Interviewer: The target is 50S ribosomal protein L14e from Peptoniphilus: MEKTTRLTLGQIVKATRGRDEGKVFVIKEIVDDKMVKIVDGKTRKLEKPKLKKVSHLIISKEKIDLEEVTSDKNLRQRLKETEVFRG

The starting nanobody, numbered sequentially along its chain, is: EVQVVESGGGLVQPGGSLRLSCAASGFSSSFIIVMVAWYRQAPGNQHERVAIINVRGRIDYRDSVKGRFTISRDNAKNTGYLQMNSLKSEDTAVYYCATAYNGPSNPLEIEFYWGQGTQVTVSS

This is the structural model for those sequences.
């Protein structure tokens, strides 16, 4: 039985569990089929991404180009400007 | 179409050994294996992961198989392996390979695939 899942670096996600519930992040690293690391430039800064279960995230089709992210401040601004999860 | 196929299952006595293989087809030569994991499911139970080489290359095992199972991969062949030694009756299950690849058209994208499963039966 074939099962196909697709994850992309920079995808905008929303946490559904834990201390981060309701907050918006981007995928900075894909660890395996069940785990990723996320950042938002605020509580989860670029240099200390947080490990999260994929099942605890709502994953959007939208992404941020991580090569263009220069700082935590820049990331916070890009996330503030996104319309994903605002409506 | 990409297909992931497990092989190497069978019937063995307790204490015996099997080597499972996990190979993908339908990829061009530019695809890179980035993860391999082995899951198993016995009747009436949920899937459980028994071994993984994650995207960073870290190897982890379920406690019940540590010291008996060894996961490996051959990147040149895009093939994953599970060496199973000292098999016990509680290892009886269908074993599934999960693999992940990134491709040349979008290297930021990782696609995960599951095989159809191979039966391992440990019985005297």

All structures and binding outcomes here are computed rather than measured.

Would the F112Y mutant be preferred over the starting design, our reference, for engaging the target?

Designer: No, the reference is predicted to bind better. Phe112, in the binder's CDR3, makes a backbone hydrogen bond with target Thr5 and nestles against Thr5, Leu7, Asp32 and Asp33. The mutant has no reliable modelled pose, so I can only infer that this site accommodates an added hydroxyl poorly.

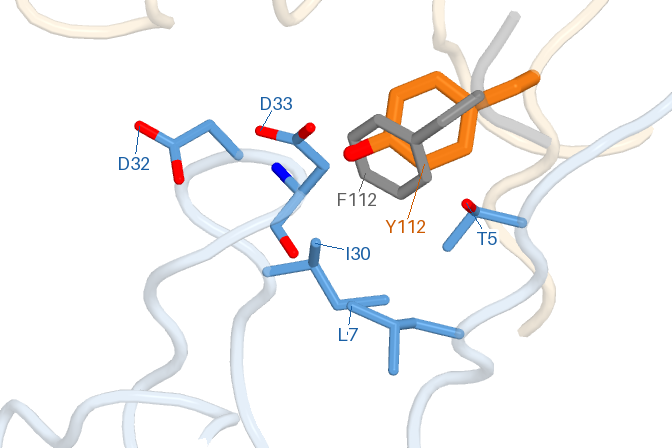
F112Y, with the old side chain in gray, the new one in orange, and target Thr5, Leu7, Ile30, Asp32 and Asp33 in blue. Only one of the repeated predictions is pictured each time, with dashes for its possible hydrogen bonds; some don't hold up in repeat predictions, and the text doesn't count them.

Interviewer: How do you rate V55E: better binder, worse or equivalent?

Designer: Worse, by prediction. Val55 in CDR2 rests against target Ile30 and Val31, and pairs its backbone with Val31. The glutamate version cannot be placed with confidence. A charge probably suits those hydrophobic neighbours badly, since it would shed water with little in return.

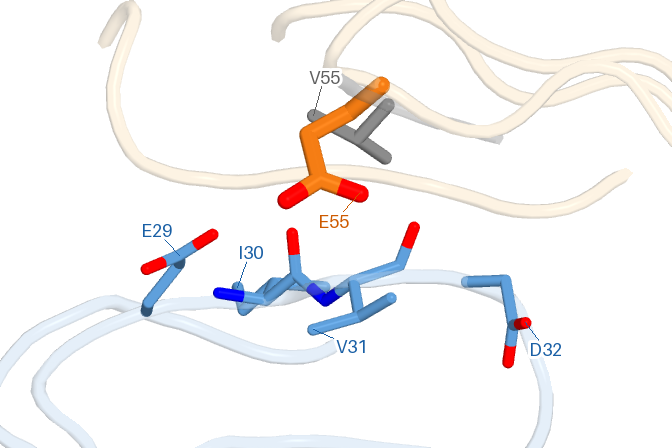
V55E laid onto the reference pose, near target Glu29, Ile30, Val31 and Asp32.

Interviewer: Hypothetically, would L108N, F112Y and Y113D together make binding worse or better?

Designer: Predicted binding is worse. In the reference CDR3, Leu108 lies against target Leu9, Phe112 sits by target Leu7 and Asp32, and Tyr113 touches target Thr4. All three become more polar, and no dependable pose emerges. F112Y is unfavorable alone, so the other two cannot be judged from this.

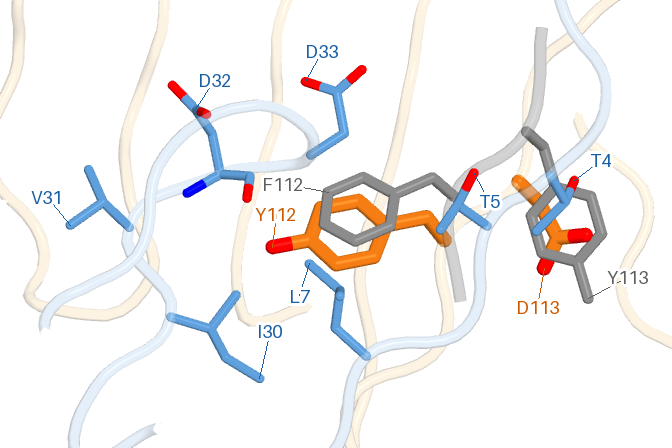
F112Y and Y113D, with target residues including Thr4, Thr5, Leu7 and Asp32.

Interviewer: Does F112V retain, exceed or fall short of the reference's binding?

Designer: It falls short in the predictions. Valine is still hydrophobic, but probably too short to reach from target Thr5 and Leu7 across to Asp32 and Asp33 as the ring does. Its pose is uncertain. Together with the tyrosine result, this suggests that both size and polarity matter here.

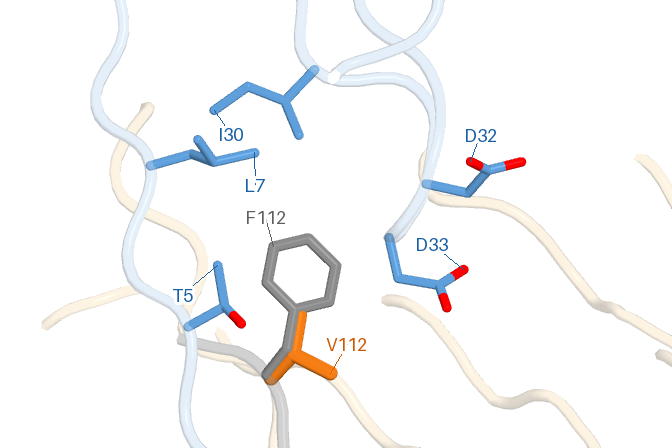
F112V laid onto the reference pose, among target Thr5, Leu7, Ile30, Asp32 and Asp33.

Interviewer: Would L108P be preferred over the reference?

Designer: No, neither is predicted to bind better, so the reference stays. Binder Leu108 touches target Leu9 and hydrogen-bonds with its backbone. Proline, which has no amide hydrogen, loses both contacts, but its backbone bonds to target Thr8. The salt bridge from binder Glu109 to target Arg6 also disappears. The new bond may offset these losses.

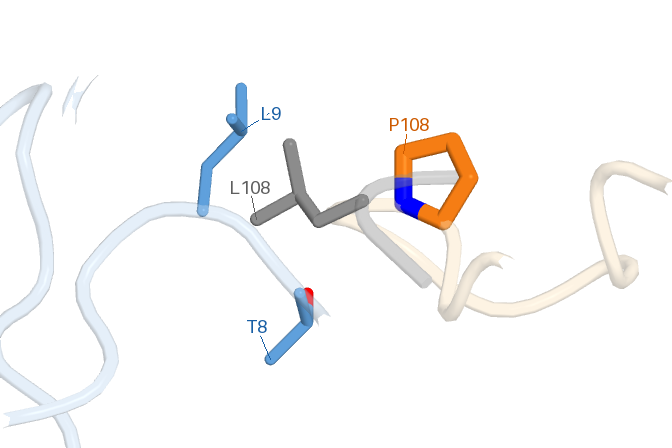
L108P beside target Thr8 and Leu9.

Interviewer: Is I110E a better binder, a worse one or equivalent?

Designer: A worse one, as computed. Ile110 in CDR3 pairs its backbone with target Leu7 and leans on target Ile30. With glutamate, no convincing complex is predicted. As at position 55, the likely cost is putting a charge against a hydrophobic surface.

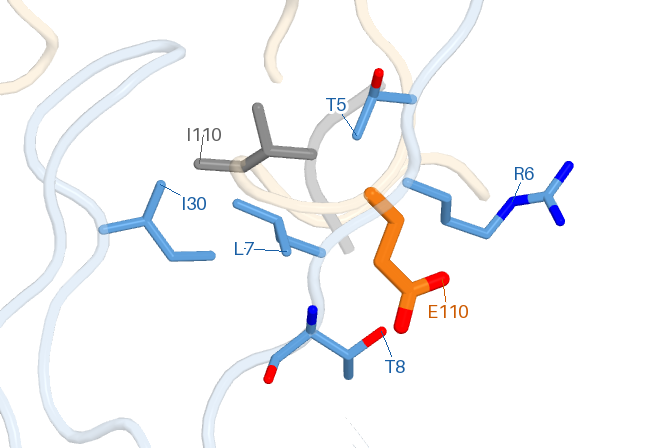
I110E laid onto the reference pose, with target residues including Arg6, Leu7 and Ile30.

Interviewer: Would combining I52H, V55I and L108N make binding worse or better?

Designer: Worse, the predictions say. In the reference, binder Ile52 contacts target Asp32, Val55 meets target Ile30 and Val31, and Leu108 meets target Leu9. Two hydrophobic side chains turn polar and another grows. Without a trustworthy pose, I cannot assign the loss to any one edit.

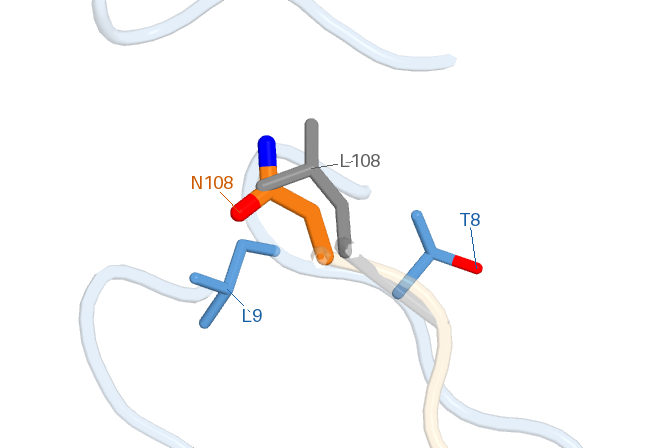
L108N next to target Thr8 and Leu9.

Interviewer: Does L108F retain the reference's binding, exceed it or fall short?

Designer: It is predicted to retain it, and the edit is not carried forward. Phenylalanine keeps leucine's backbone bond and contact with target Leu9, and also reaches target Glu67. That extra reach brings no evident advantage.

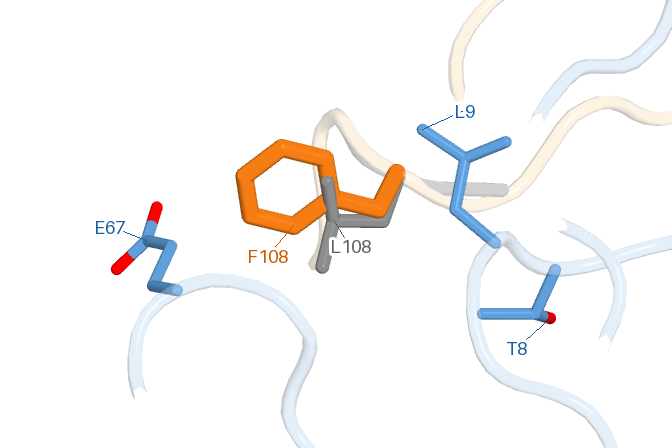
L108F with target Thr8, Leu9 and Glu67.

Interviewer: Would E111L be preferred for engaging the target?

Designer: Yes, it is predicted to bind better and becomes the reference. Glu111 in CDR3 lies against target Arg6 and forms a salt bridge with it. Leucine gives up the bridge but stays in contact. Arginine has a hydrocarbon stem, and covering it may be worth more than a charge pair that competes with water, especially as binder Glu109 already offers Arg6 a partner.

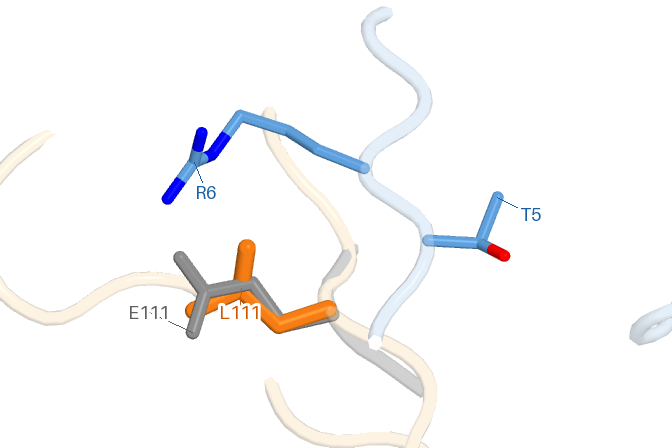
E111L beside target Thr5 and Arg6.

Interviewer: Evaluate V55W on this new reference: better, worse or equivalent?

Designer: Far worse in predicted binding. Binder Val55 sits against target Val31, backbone bonded to backbone, whereas the tryptophan mutant finds no credible pose. With the chains that close, there is probably too little room for an indole, hydrophobic though it is.

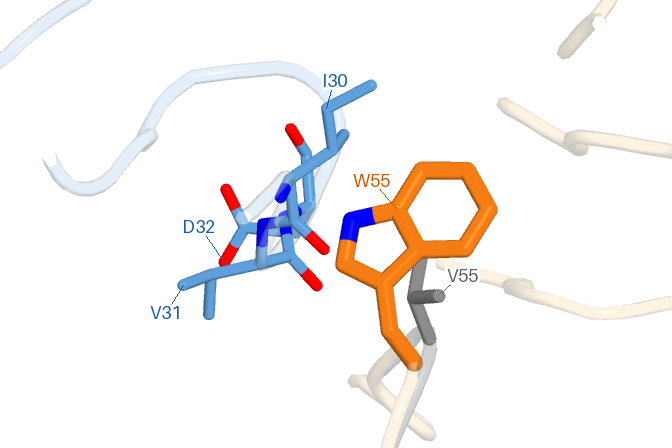
V55W laid onto the reference pose, by target Ile30, Val31 and Asp32.

Interviewer: Suppose N54Q, G103S and I110Y come together. Worse or better?

Designer: Far better, as modelled, and all three enter the reference. Binder Tyr110 keeps isoleucine's backbone bond with target Leu7 and its contact with Ile30, while extending to Leu9. Gln54 in CDR2 touches target Val31 as asparagine does, and CDR3 position 103 has no lasting target contact either way. Framework Arg49 loses its salt bridge to target Asp33. The ring's broader hydrophobic coverage is a plausible explanation, but no mutant isolates it.

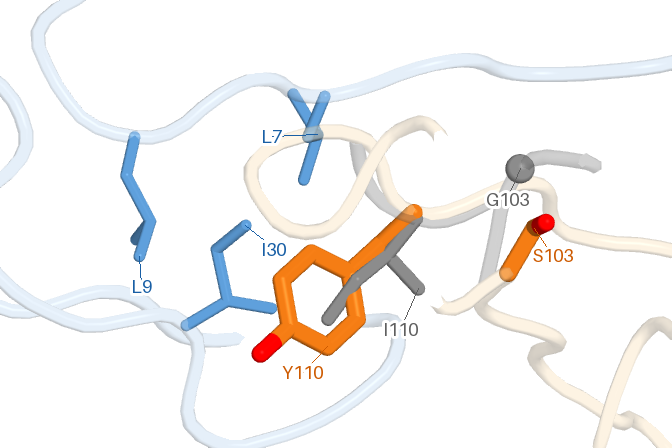
I110Y and G103S, with target Leu7, Leu9 and Ile30.

Interviewer: Does Y110R match, exceed or fall short of that reference?

Designer: It is predicted to fall far short. The tyrosine ring spanning target Leu9 and Ile30 gives way to a flexible, positively charged chain, and the pose becomes unreliable. Since glutamate also does poorly here, this patch seems to disfavor charge of either sign.

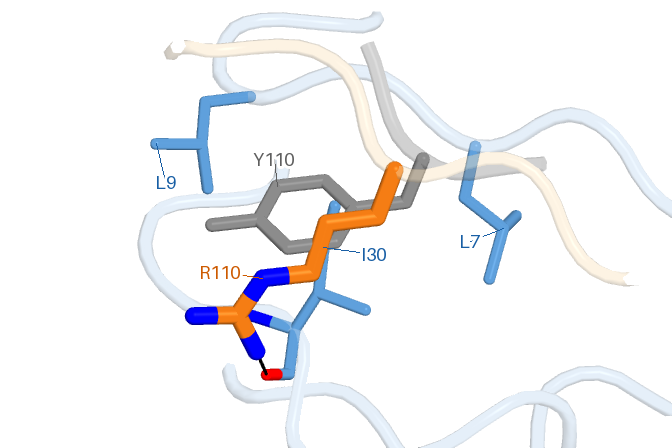
Y110R near target Leu7, Leu9 and Ile30.

Interviewer: Would a mutant with Q54N, L108Y and L111E be preferred?

Designer: No, the reference is expected to bind far better. Binder Asn54 still touches target Val31. Tyr108 keeps the interactions with target Leu9 and adds a hydrogen bond to target Glu67, while Glu111 trades leucine's packing on target Arg6 for a salt bridge. Binder Tyr110 also loses touch with target Leu9. That loss and the reversal of E111L may both contribute, though the edits cannot be separated. Added polar bonds do not guarantee a better design.

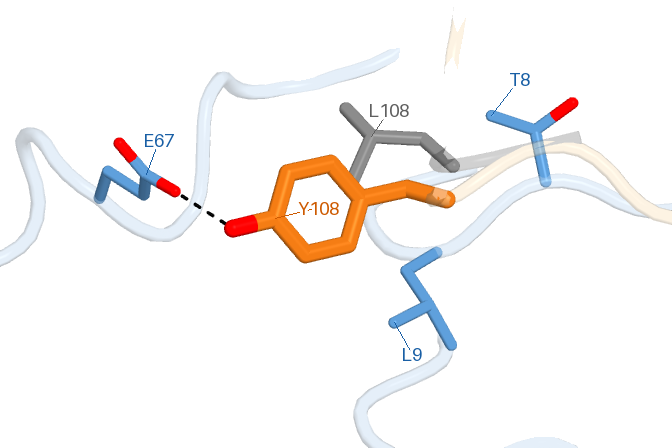
L108Y with target Thr8, Leu9 and Glu67.

Interviewer: What is your assessment of V55F: better, worse or equivalent?

Designer: A far worse binder, by computation. Phenylalanine keeps valine's contacts with target Ile30 and Val31, backbone bond included, and adds Asp32. However, binder Gln54, Arg56 and Phe112 no longer pack against target Val31, Glu29 and Asp32, respectively. The larger ring appears to fit at its neighbours' expense.

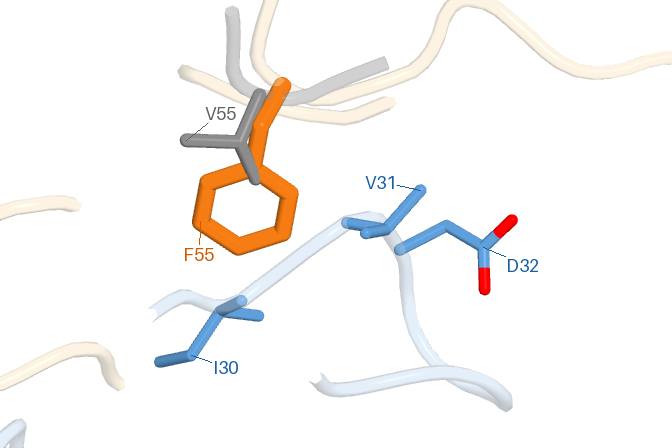
V55F beside target Ile30, Val31 and Asp32.

Interviewer: Hypothetically, would L108V make binding worse or better?

Designer: Better, in the predictions, so it joins the reference. Valine preserves leucine's backbone bond and contact with target Leu9, and also meets Thr8. Elsewhere, binder His47 and Trp114 gain contact with target Met1, and binder Phe112 with target Thr4. Valine's branched side chain favors an extended backbone, which may help CDR3 settle along the target strand.

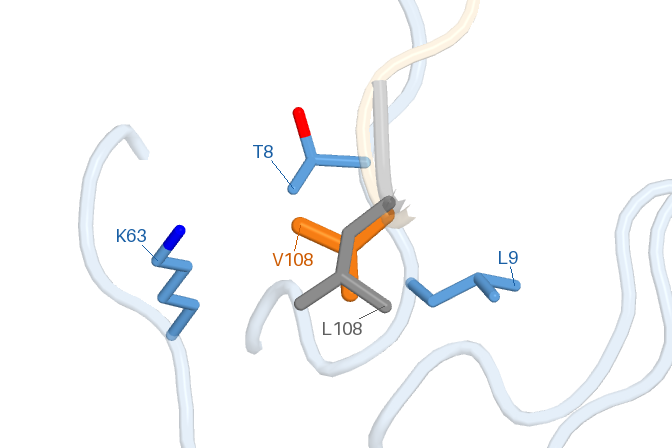
L108V with target Thr8, Leu9 and Lys63.

Interviewer: With V55E, P107W and Y110W together, does binding hold level with the reference, exceed it or fall short?

Designer: It falls far short, as predicted. In the reference, binder Val55 covers target Ile30 and Val31, Pro107 only grazes target Leu9, and Tyr110 spans target Leu9 and Ile30. The mutant's placement is too uncertain to describe. V55E is unfavorable alone on an earlier reference, so the effect of either tryptophan remains open.

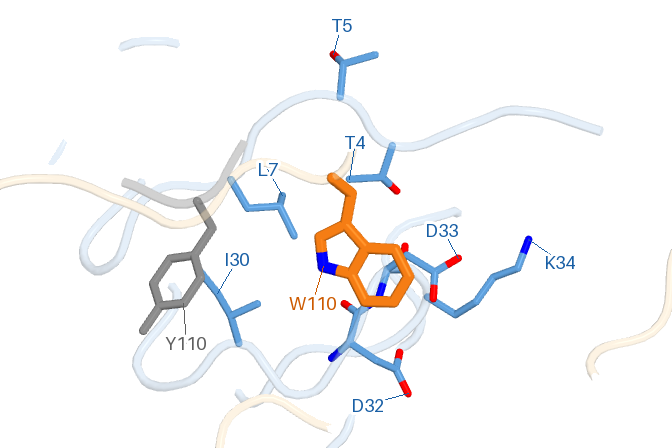
Y110W laid onto the reference pose, with target residues including Thr5, Leu7, Ile30 and Asp32.

Interviewer: Which design ranks best overall?

Designer: The one carrying N54Q, G103S, L108V, I110Y and E111L. It has a confidently modelled interface and is predicted to bind far better than the start.

Its sequence is: EVQVVESGGGLVQPGGSLRLSCAASGFSSSFIIVMVAWYRQAPGNQHERVAIIQVRGRIDYRDSVKGRFTISRDNAKNTGYLQMNSLKSEDTAVYYCATAYNSPSNPVEYLFYWGQGTQVTVSS

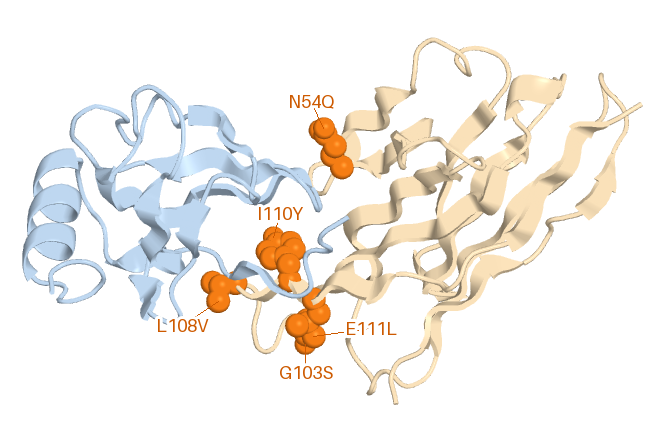
The whole final complex, with the target in pale blue, the binder in pale orange and side chains that differ from the start as orange spheres.

Interviewer: What does this target want from a binder?

Designer: The predictions favor a CDR3 whose backbone pairs with target Leu9, Leu7 and Thr5 through positions 108, 110 and 112. Position 108 tolerates several nonpolar shapes, with valine doing best. Position 110 suits an uncharged side chain over target Leu9 and Ile30, with tyrosine supported as part of a combined change. Leucine is preferred to glutamate at 111, against target Arg6, and phenylalanine to tyrosine or valine at 112.

In CDR2, they favor a compact valine at 55, against target Ile30 and Val31. Around this core, the best model has salt bridges from binder Glu109 to target Arg6, binder Arg56 to target Glu29, and binder Arg49 to target Asp32 and, once more, Asp33. The predictions argue against charge at 110, an acid or a large ring at 55, and shrinking the ring at 112 or adding a hydroxyl to it.